The starting design is a 117-residue nanobody, modelled with its three CDR loops against a largely helical face of a Rop-like protein from Pseudomonadota.

Target sequence: MVDLTKEERAAITATMKRVALLMDEIGWATPLAELTEAQVRALIEEAVEGFREAMSDIARAQTPEVPF

Starting nanobody: QLQLVESGGGLVQAGGSMRLSCAASGFIKFYEMGWHRQAPGKQRELVAKILNPYIDYDDSVKGRFTISRDNTKNTVYLQMNSLKVEDTAVYYCAAENLHSLGGPAYWGQGTQVTVSS

Backbone model:
Amino acid sequence: MVDLTKEERAAITATMKRVALLMDEIGWATPLAELTEAQVRALIEEAVEGFREAMSDIARAQTPEVPF
Amino acid sequence: QLQLVESGGGLVQAGGSMRLSCAASGFIKFYEMGWHRQAPGKQRELVAKILNPYIDYDDSVKGRFTISRDNTKNTVYLQMNSLKVEDTAVYYCAAENLHSLGGPAYWGQGTQVTVSS
Repeated sequence: MVDLTKEERAAITATMKRVALLMDEIGWATPLAELTEAQVRALIEEAVEGFREAMSDIARAQTPEVPF
Repeated sequence: QLQLVESGGGLVQAGGSMRLSCAASGFIKFYEMGWHRQAPGKQRELVAKILNPYIDYDDSVKGRFTISRDNTKNTVYLQMNSLKVEDTAVYYCAAENLHSLGGPAYWGQGTQVTVSS
């Protein structure tokens, strides 16, 4: 298992919830083999976007002391 | 702007049951919905939250309370069974935006639940 930071674990948890909305639209009963290329691509894009957004939110909440 | 209105609170004897409802002014499909409570002199605490398929309960209510939602009616429910005096509190409905880690964005006005021994 990859060693994740506390921040990365929080971002994954937030991303799971966003991906759940997309899975709800697709249907949780859909076998993996029956997912279309478009559906798989949408899931990956949502996961990437969700993780990036969550990590950005965490970074913004930090009070930086370094000007660079 | 999402408005949340709780109902169903009141007085109930210990060991009894009560069902709270939360009516939303708009679509709740896109929110993690939850119930929080605040007892006198205590901090507001999470009771339960739900975003299909994820449901999370505070340990103090597991097995006794059940959260559910009906997205077509834009309503969230809290079924409370085996009520204890310690469950006495104001219960708040809350909606959390999934694009933010800042906690609930919208709160109801609260409904009083009083459990008498």

Every structure here, like every gain, loss or absence of effect, is a computational estimate rather than a measurement. Residues are numbered sequentially along each chain, without an antibody scheme.

Several binder residues gather around the target's Lys17: Glu32 of CDR1 forms a salt bridge with it, Leu51 of CDR2 and Leu98 of CDR3 lie against it, and Lys49 brings a like charge close. Elsewhere, CDR2 meets the target's Met16, Ala20, Asp24 and Trp28, while CDR3 reaches its Arg18, Leu21 and Ile58.

The first round changes the binder by N52D and S100D. Asn52 hydrogen-bonds to the target's Asp24, and Ser100 in CDR3 grazes its Asp57. The pair is predicted to impair binding severely, and no reliable pose emerges. Each new carboxylate would lie near a target aspartate, so repulsion is plausible at either site.

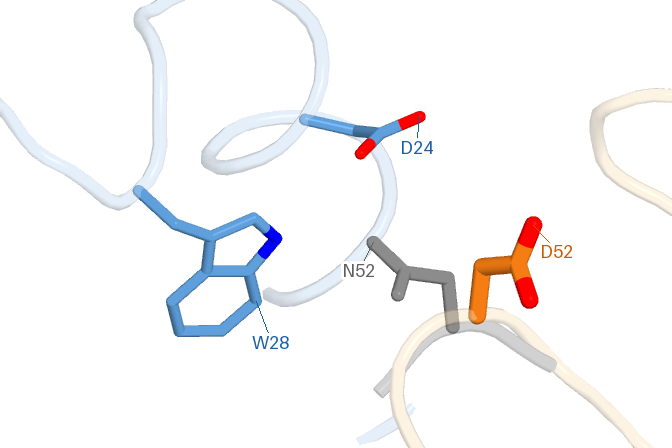
N52D overlaid on the earlier pose near target Asp24 and Trp28, with the old side chain gray, the new one orange and target residues blue. Only one of the repeated predictions is pictured each time, with dashes for its possible hydrogen bonds; the text goes by what most predictions agree on, which may be fewer bonds.

Round two combines K29L, at a CDR1 lysine that brushes the target's Leu21, with L51Q, at a leucine resting against its Lys17. A large destabilization of the complex is predicted, leaving the new contacts unknown. Polar glutamine may be a poor partner for the hydrocarbon stem of Lys17.

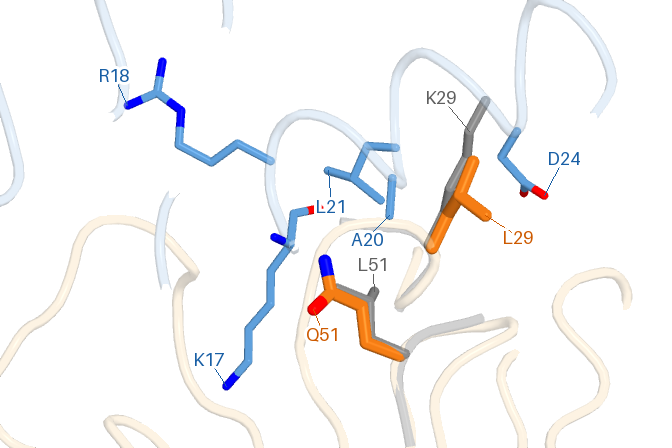
L51Q and K29L on the earlier pose, with target Lys17, Leu21 and Asp24.

Next come Y54R and S100P. Tyr54 in CDR2 covers the target's Met16 and Ala20, whereas Ser100 hardly reaches its Asp57. These changes are predicted to be very harmful, and the binder cannot be placed with confidence. Arginine would bring charge to a nonpolar patch, and proline could distort CDR3.

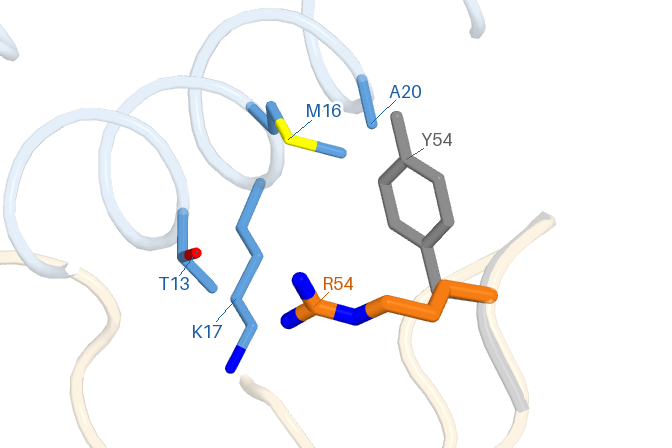
Y54R on the earlier pose, beside target Met16 and Ala20.

In round four, L51S and L101H replace leucines that contact the target's Lys17 and Ile58, respectively. The variant is predicted to impair binding greatly. No dependable structure results, but both changes trade hydrophobic surface for polar groups, which are costly to bury.

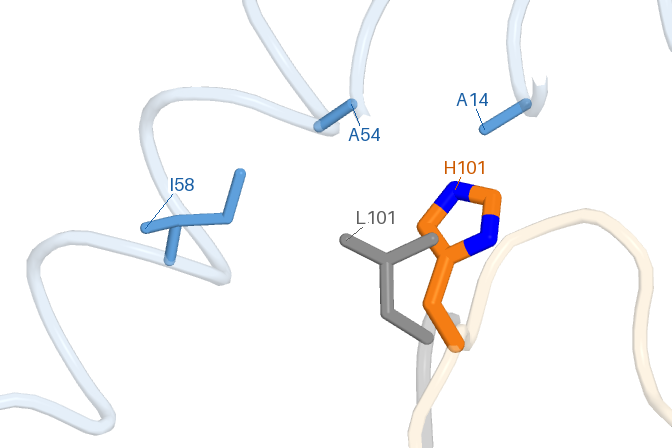
L101H on the earlier pose, facing target Ala14, Ala54 and Ile58.

Round five pairs Y54R with L98V, altering the tyrosine over the target's Met16 and Ala20 and the leucine against its Lys17 and Leu21. This is predicted to destabilize the complex strongly, and the pose is uncertain. Both variants carrying Y54R have fared badly, which casts suspicion on the arginine and leaves the valine's effect open.

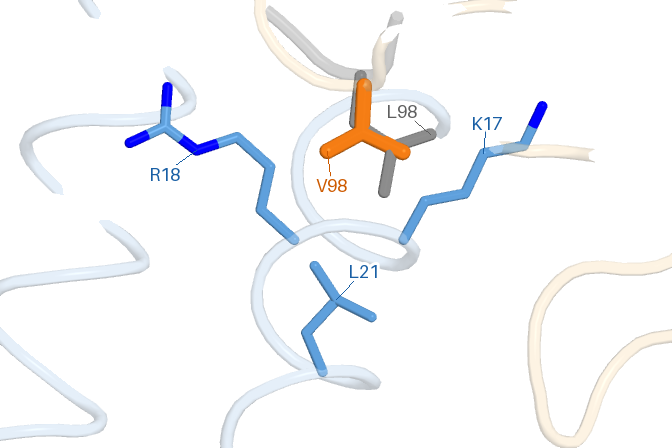
L98V on the earlier pose, with target Lys17, Arg18 and Leu21.

E32Q and L101W follow, at the glutamate paired with the target's Lys17 and the leucine touching its Ile58. Binding is predicted to be much impaired, with no trustworthy arrangement of the chains. Glutamine gives up the charge needed for a salt bridge, and tryptophan may be too bulky for its site.

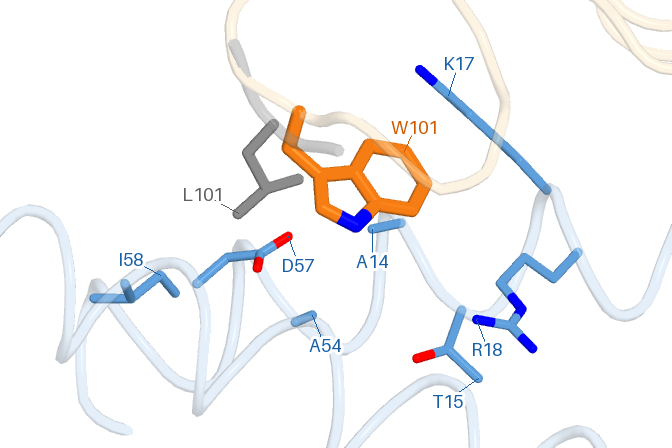
L101W on the earlier pose, among target Ala14, Ala54, Asp57 and Ile58.

Round seven introduces P53Y and L98I. Pro53 sits against Trp28 in a target loop, and Leu98 against the target's helical Lys17 and Leu21. The combination is predicted to do considerable harm and yields no settled pose. Losing proline might reshape CDR2, or isoleucine's branching might fit the helix poorly.

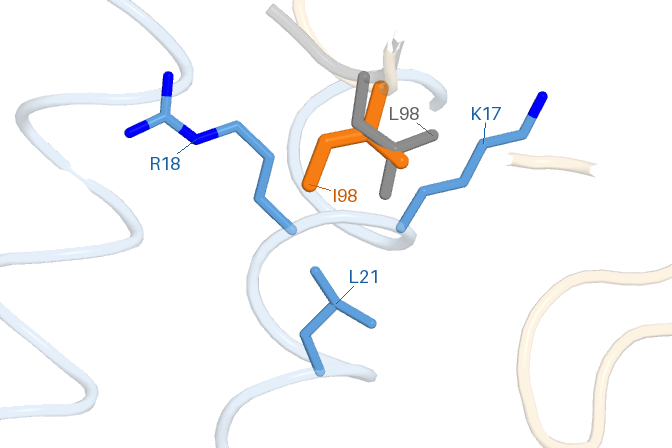
L98I on the earlier pose, against target Lys17, Arg18 and Leu21.

Round eight makes F30Y and K49E. Phe30 in CDR1 skims the target's Leu21, while Lys49 lies near its similarly charged Lys17. The changes are predicted to be harmless but bring no clear gain, so the start remains the best design so far. Tyr30 lightly touches the target's Leu21 and Glu25, Glu49 only just reaches its Lys17, and the binder's His99 now leans on its Arg18. Glu49 forms no salt bridge, which may be why reversing the charge achieves little.

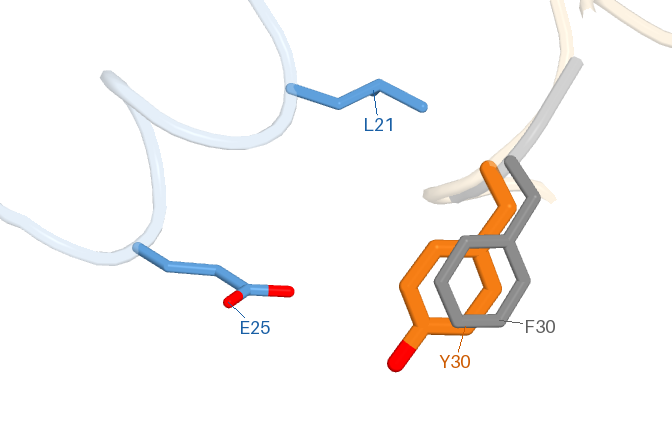
F30Y beside target Leu21 and Glu25.

In round nine, N52A and H99Y replace residues that hydrogen-bond to the target, Asn52 to its Asp24 and His99 to its Arg18. Together they are predicted to destabilize the complex severely. Without a reliable pose the cause is unclear, although uncompensated loss of polar contacts is one possibility.

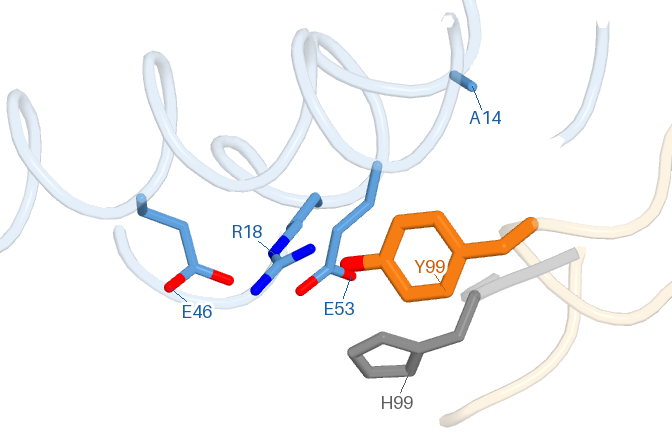
H99Y with target Ala14, Arg18, Glu46 and Glu53.

Round ten applies E32A and H99W to the partners of the target's Lys17 and Arg18. The prediction is a sharp impairment of binding, with the binder's position unresolved. Alanine cannot keep the salt bridge, echoing the loss of charge in E32Q, though the large tryptophan could also contribute.

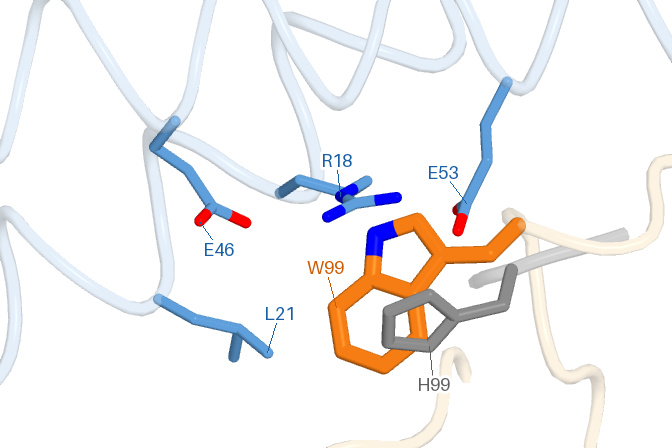
H99W on the earlier pose, near target Arg18 and Leu21.

With L51Y and L101I, round eleven returns to the leucines on the target's Lys17 and Ile58. The pair is predicted to be highly harmful, and no credible complex is obtained. Both replacements retain ample nonpolar surface, which suggests that shape matters at one or both sites.

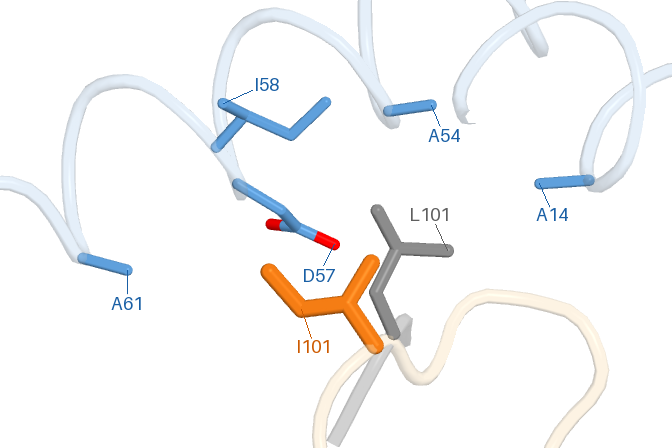
L101I on the earlier pose, near target Ala54, Asp57 and Ile58.

Round twelve joins F30Y, at the ring skimming the target's Leu21, to H99Y, at the histidine bonded to its Arg18. Predicted binding is essentially unchanged, and neither change is kept. Tyr30 again brushes the target's Leu21 and Glu25, while Tyr99 lies against its Arg18. Packing can apparently stand in for the histidine's hydrogen bond, which points toward N52A as the difficulty in round nine.

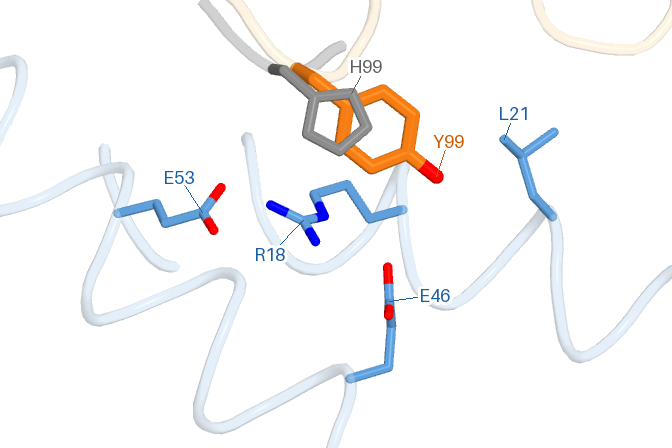
H99Y with target Arg18, Leu21, Glu46 and Glu53.

In round thirteen, N52P accompanies H99Y, again replacing the hydrogen-bond partners of the target's Asp24 and Arg18. This is predicted to be neutral, and the starting design stays. Pro52 grazes the target's Ala20, Tyr99 covers its Arg18 and Leu21, and the binder's Lys29 gains a salt bridge to its Asp24. That bridge, or proline's rigidity, may compensate for the missing asparagine in a way the alanine variant does not.

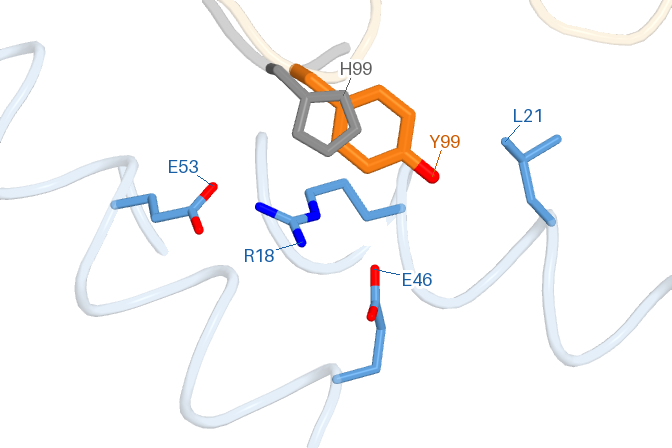
H99Y shown alongside target Arg18 and Leu21.

Round fourteen brings F30R and L98V. Phe30 has only a glancing contact with the target's Leu21, while Leu98 rests on its Lys17 and Leu21. The pair is predicted to improve binding and is carried forward as the best design so far. Arg30 lies along the target's Leu21 and forms a salt bridge with its Glu25. Val98 keeps the leucine's partners and adds the target's Arg18, against which His99 now packs. Better charge pairing and a snugger CDR3 are both plausible reasons, and the tolerance of valine further implicates Y54R in round five.

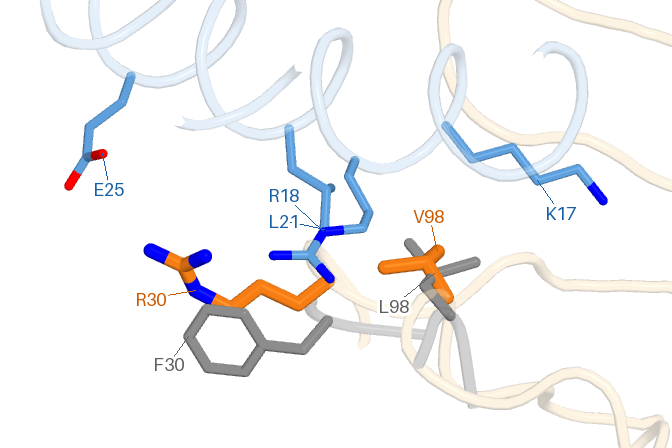
L98V and F30R with target Lys17, Arg18, Leu21 and Glu25.

On this background, E32L and K49E replace the glutamate bridged to the target's Lys17 and the lysine close to it. The complex is predicted to be greatly destabilized and has no well-defined pose. Since K49E is tolerated in round eight, losing Glu32 is the likelier cause, and an acid at position 49 seems unable to substitute.

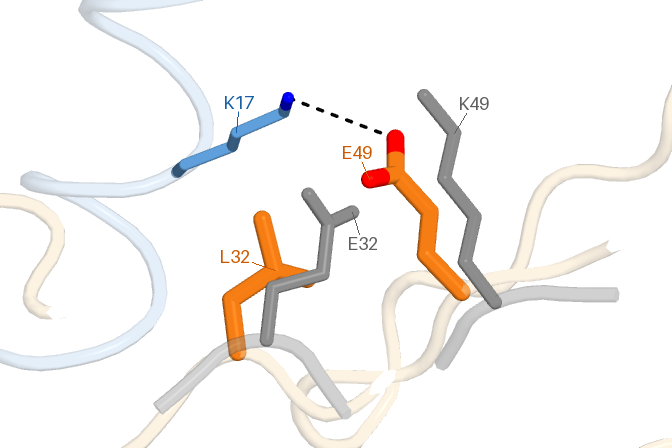
E32L and K49E around target Lys17.

Round sixteen makes H99Y and S100R. In the best design so far, His99 leans on the target's Arg18 and Ser100 has no consistent partner. These changes are predicted to stabilize the complex, and both are kept. Tyr99 spans the target's Arg18 and Leu21, Arg100 forms a salt bridge with its Asp57, and the binder's Leu101 gains a backbone hydrogen bond to that aspartate. As H99Y brings no gain in earlier pairings, engaging Asp57 probably matters more, even though it puts Arg100 near the target's positive Arg60.

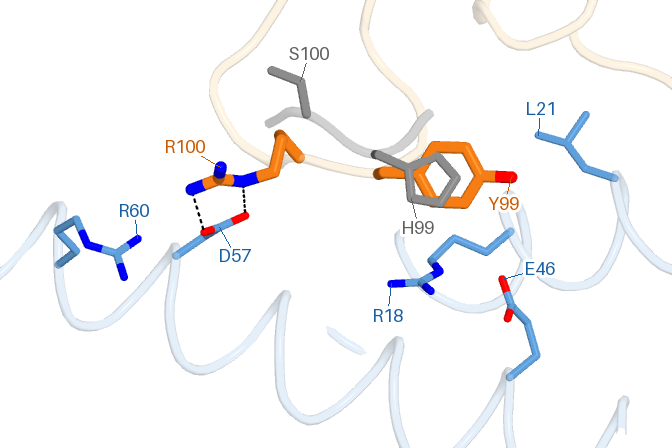
H99Y and S100R with target Arg18, Leu21, Asp57 and Arg60.

Round seventeen tries P53L and V98Y, at the proline on the target's Trp28 and the valine among its Lys17, Arg18 and Leu21. They are predicted to be very harmful and are dropped. No firm pose is available, but tyrosine may overcrowd the valine's site, and the loss of proline may again unsettle CDR2.

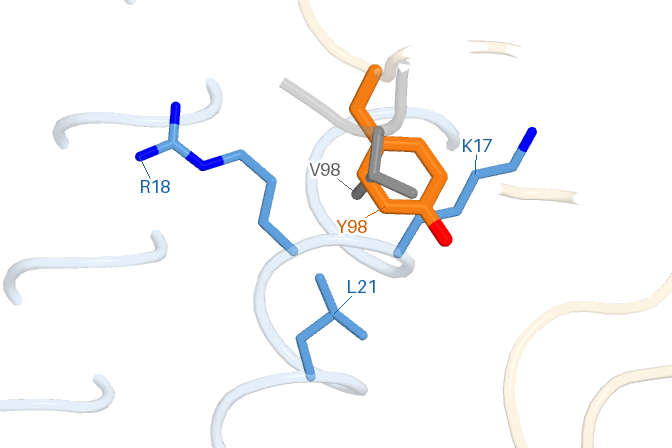
V98Y on the earlier pose, with target Lys17, Arg18 and Leu21.

Round eighteen combines N52R and L101V. Asn52 hydrogen-bonds to the target's Asp24, while Leu101 now contacts its Ala14, Ala54, Asp57 and Ile58. The pair is predicted to be helpful and is retained. Arg52 forms a salt bridge with Asp24, and Val101 loses Ala14 but keeps the other contacts, including the backbone hydrogen bond to Asp57. The new charge pair is a likely source of the gain, though neither change is tested alone.

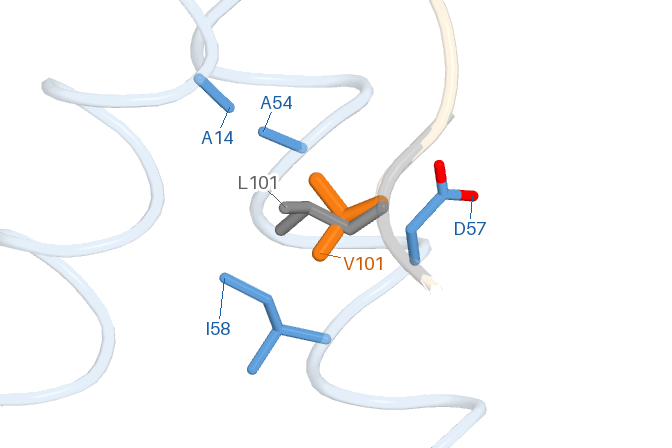
L101V with target Ala14, Ala54, Asp57 and Ile58.

The best design overall carries F30R, N52R, L98V, H99Y, S100R and L101V. It has a confidently modelled interface and is predicted to bind far better than the start.

Its sequence: QLQLVESGGGLVQAGGSMRLSCAASGFIKRYEMGWHRQAPGKQRELVAKILRPYIDYDDSVKGRFTISRDNTKNTVYLQMNSLKVEDTAVYYCAAENVYRVGGPAYWGQGTQVTVSS

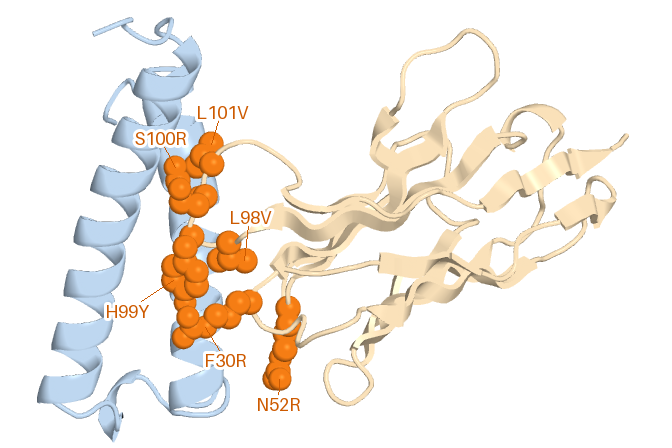
The whole final complex, with the target pale blue, the binder pale orange and side chains that differ from the start as orange spheres.

Against this target, the predictions favor nonpolar packing bordered by complementary charges. The target's Lys17 is best served by the binder's Glu32 and Leu51, and its Asp24 and Asp57 by arginines at binder positions 52 and 100. A compact Val98 and an aromatic Tyr99 cover the target's Arg18 and Leu21. The binder's Arg30 also lies on that leucine, although its salt bridge to Glu25 is absent from the final model. Pro53 on the target's Trp28, Tyr54 on its Met16, and a modest aliphatic side chain at position 101 against its Ala54 and Ile58 complete the interface.

The predictions disfavor variants that remove the binder's charge at 32, replace Leu51, Pro53 or Tyr54, set acids opposite the target's aspartates, or put aromatic rings at 98 or 101. Because all changes come in pairs, these preferences are inferences, firmest where a pattern recurs with different partners, as it does for Glu32.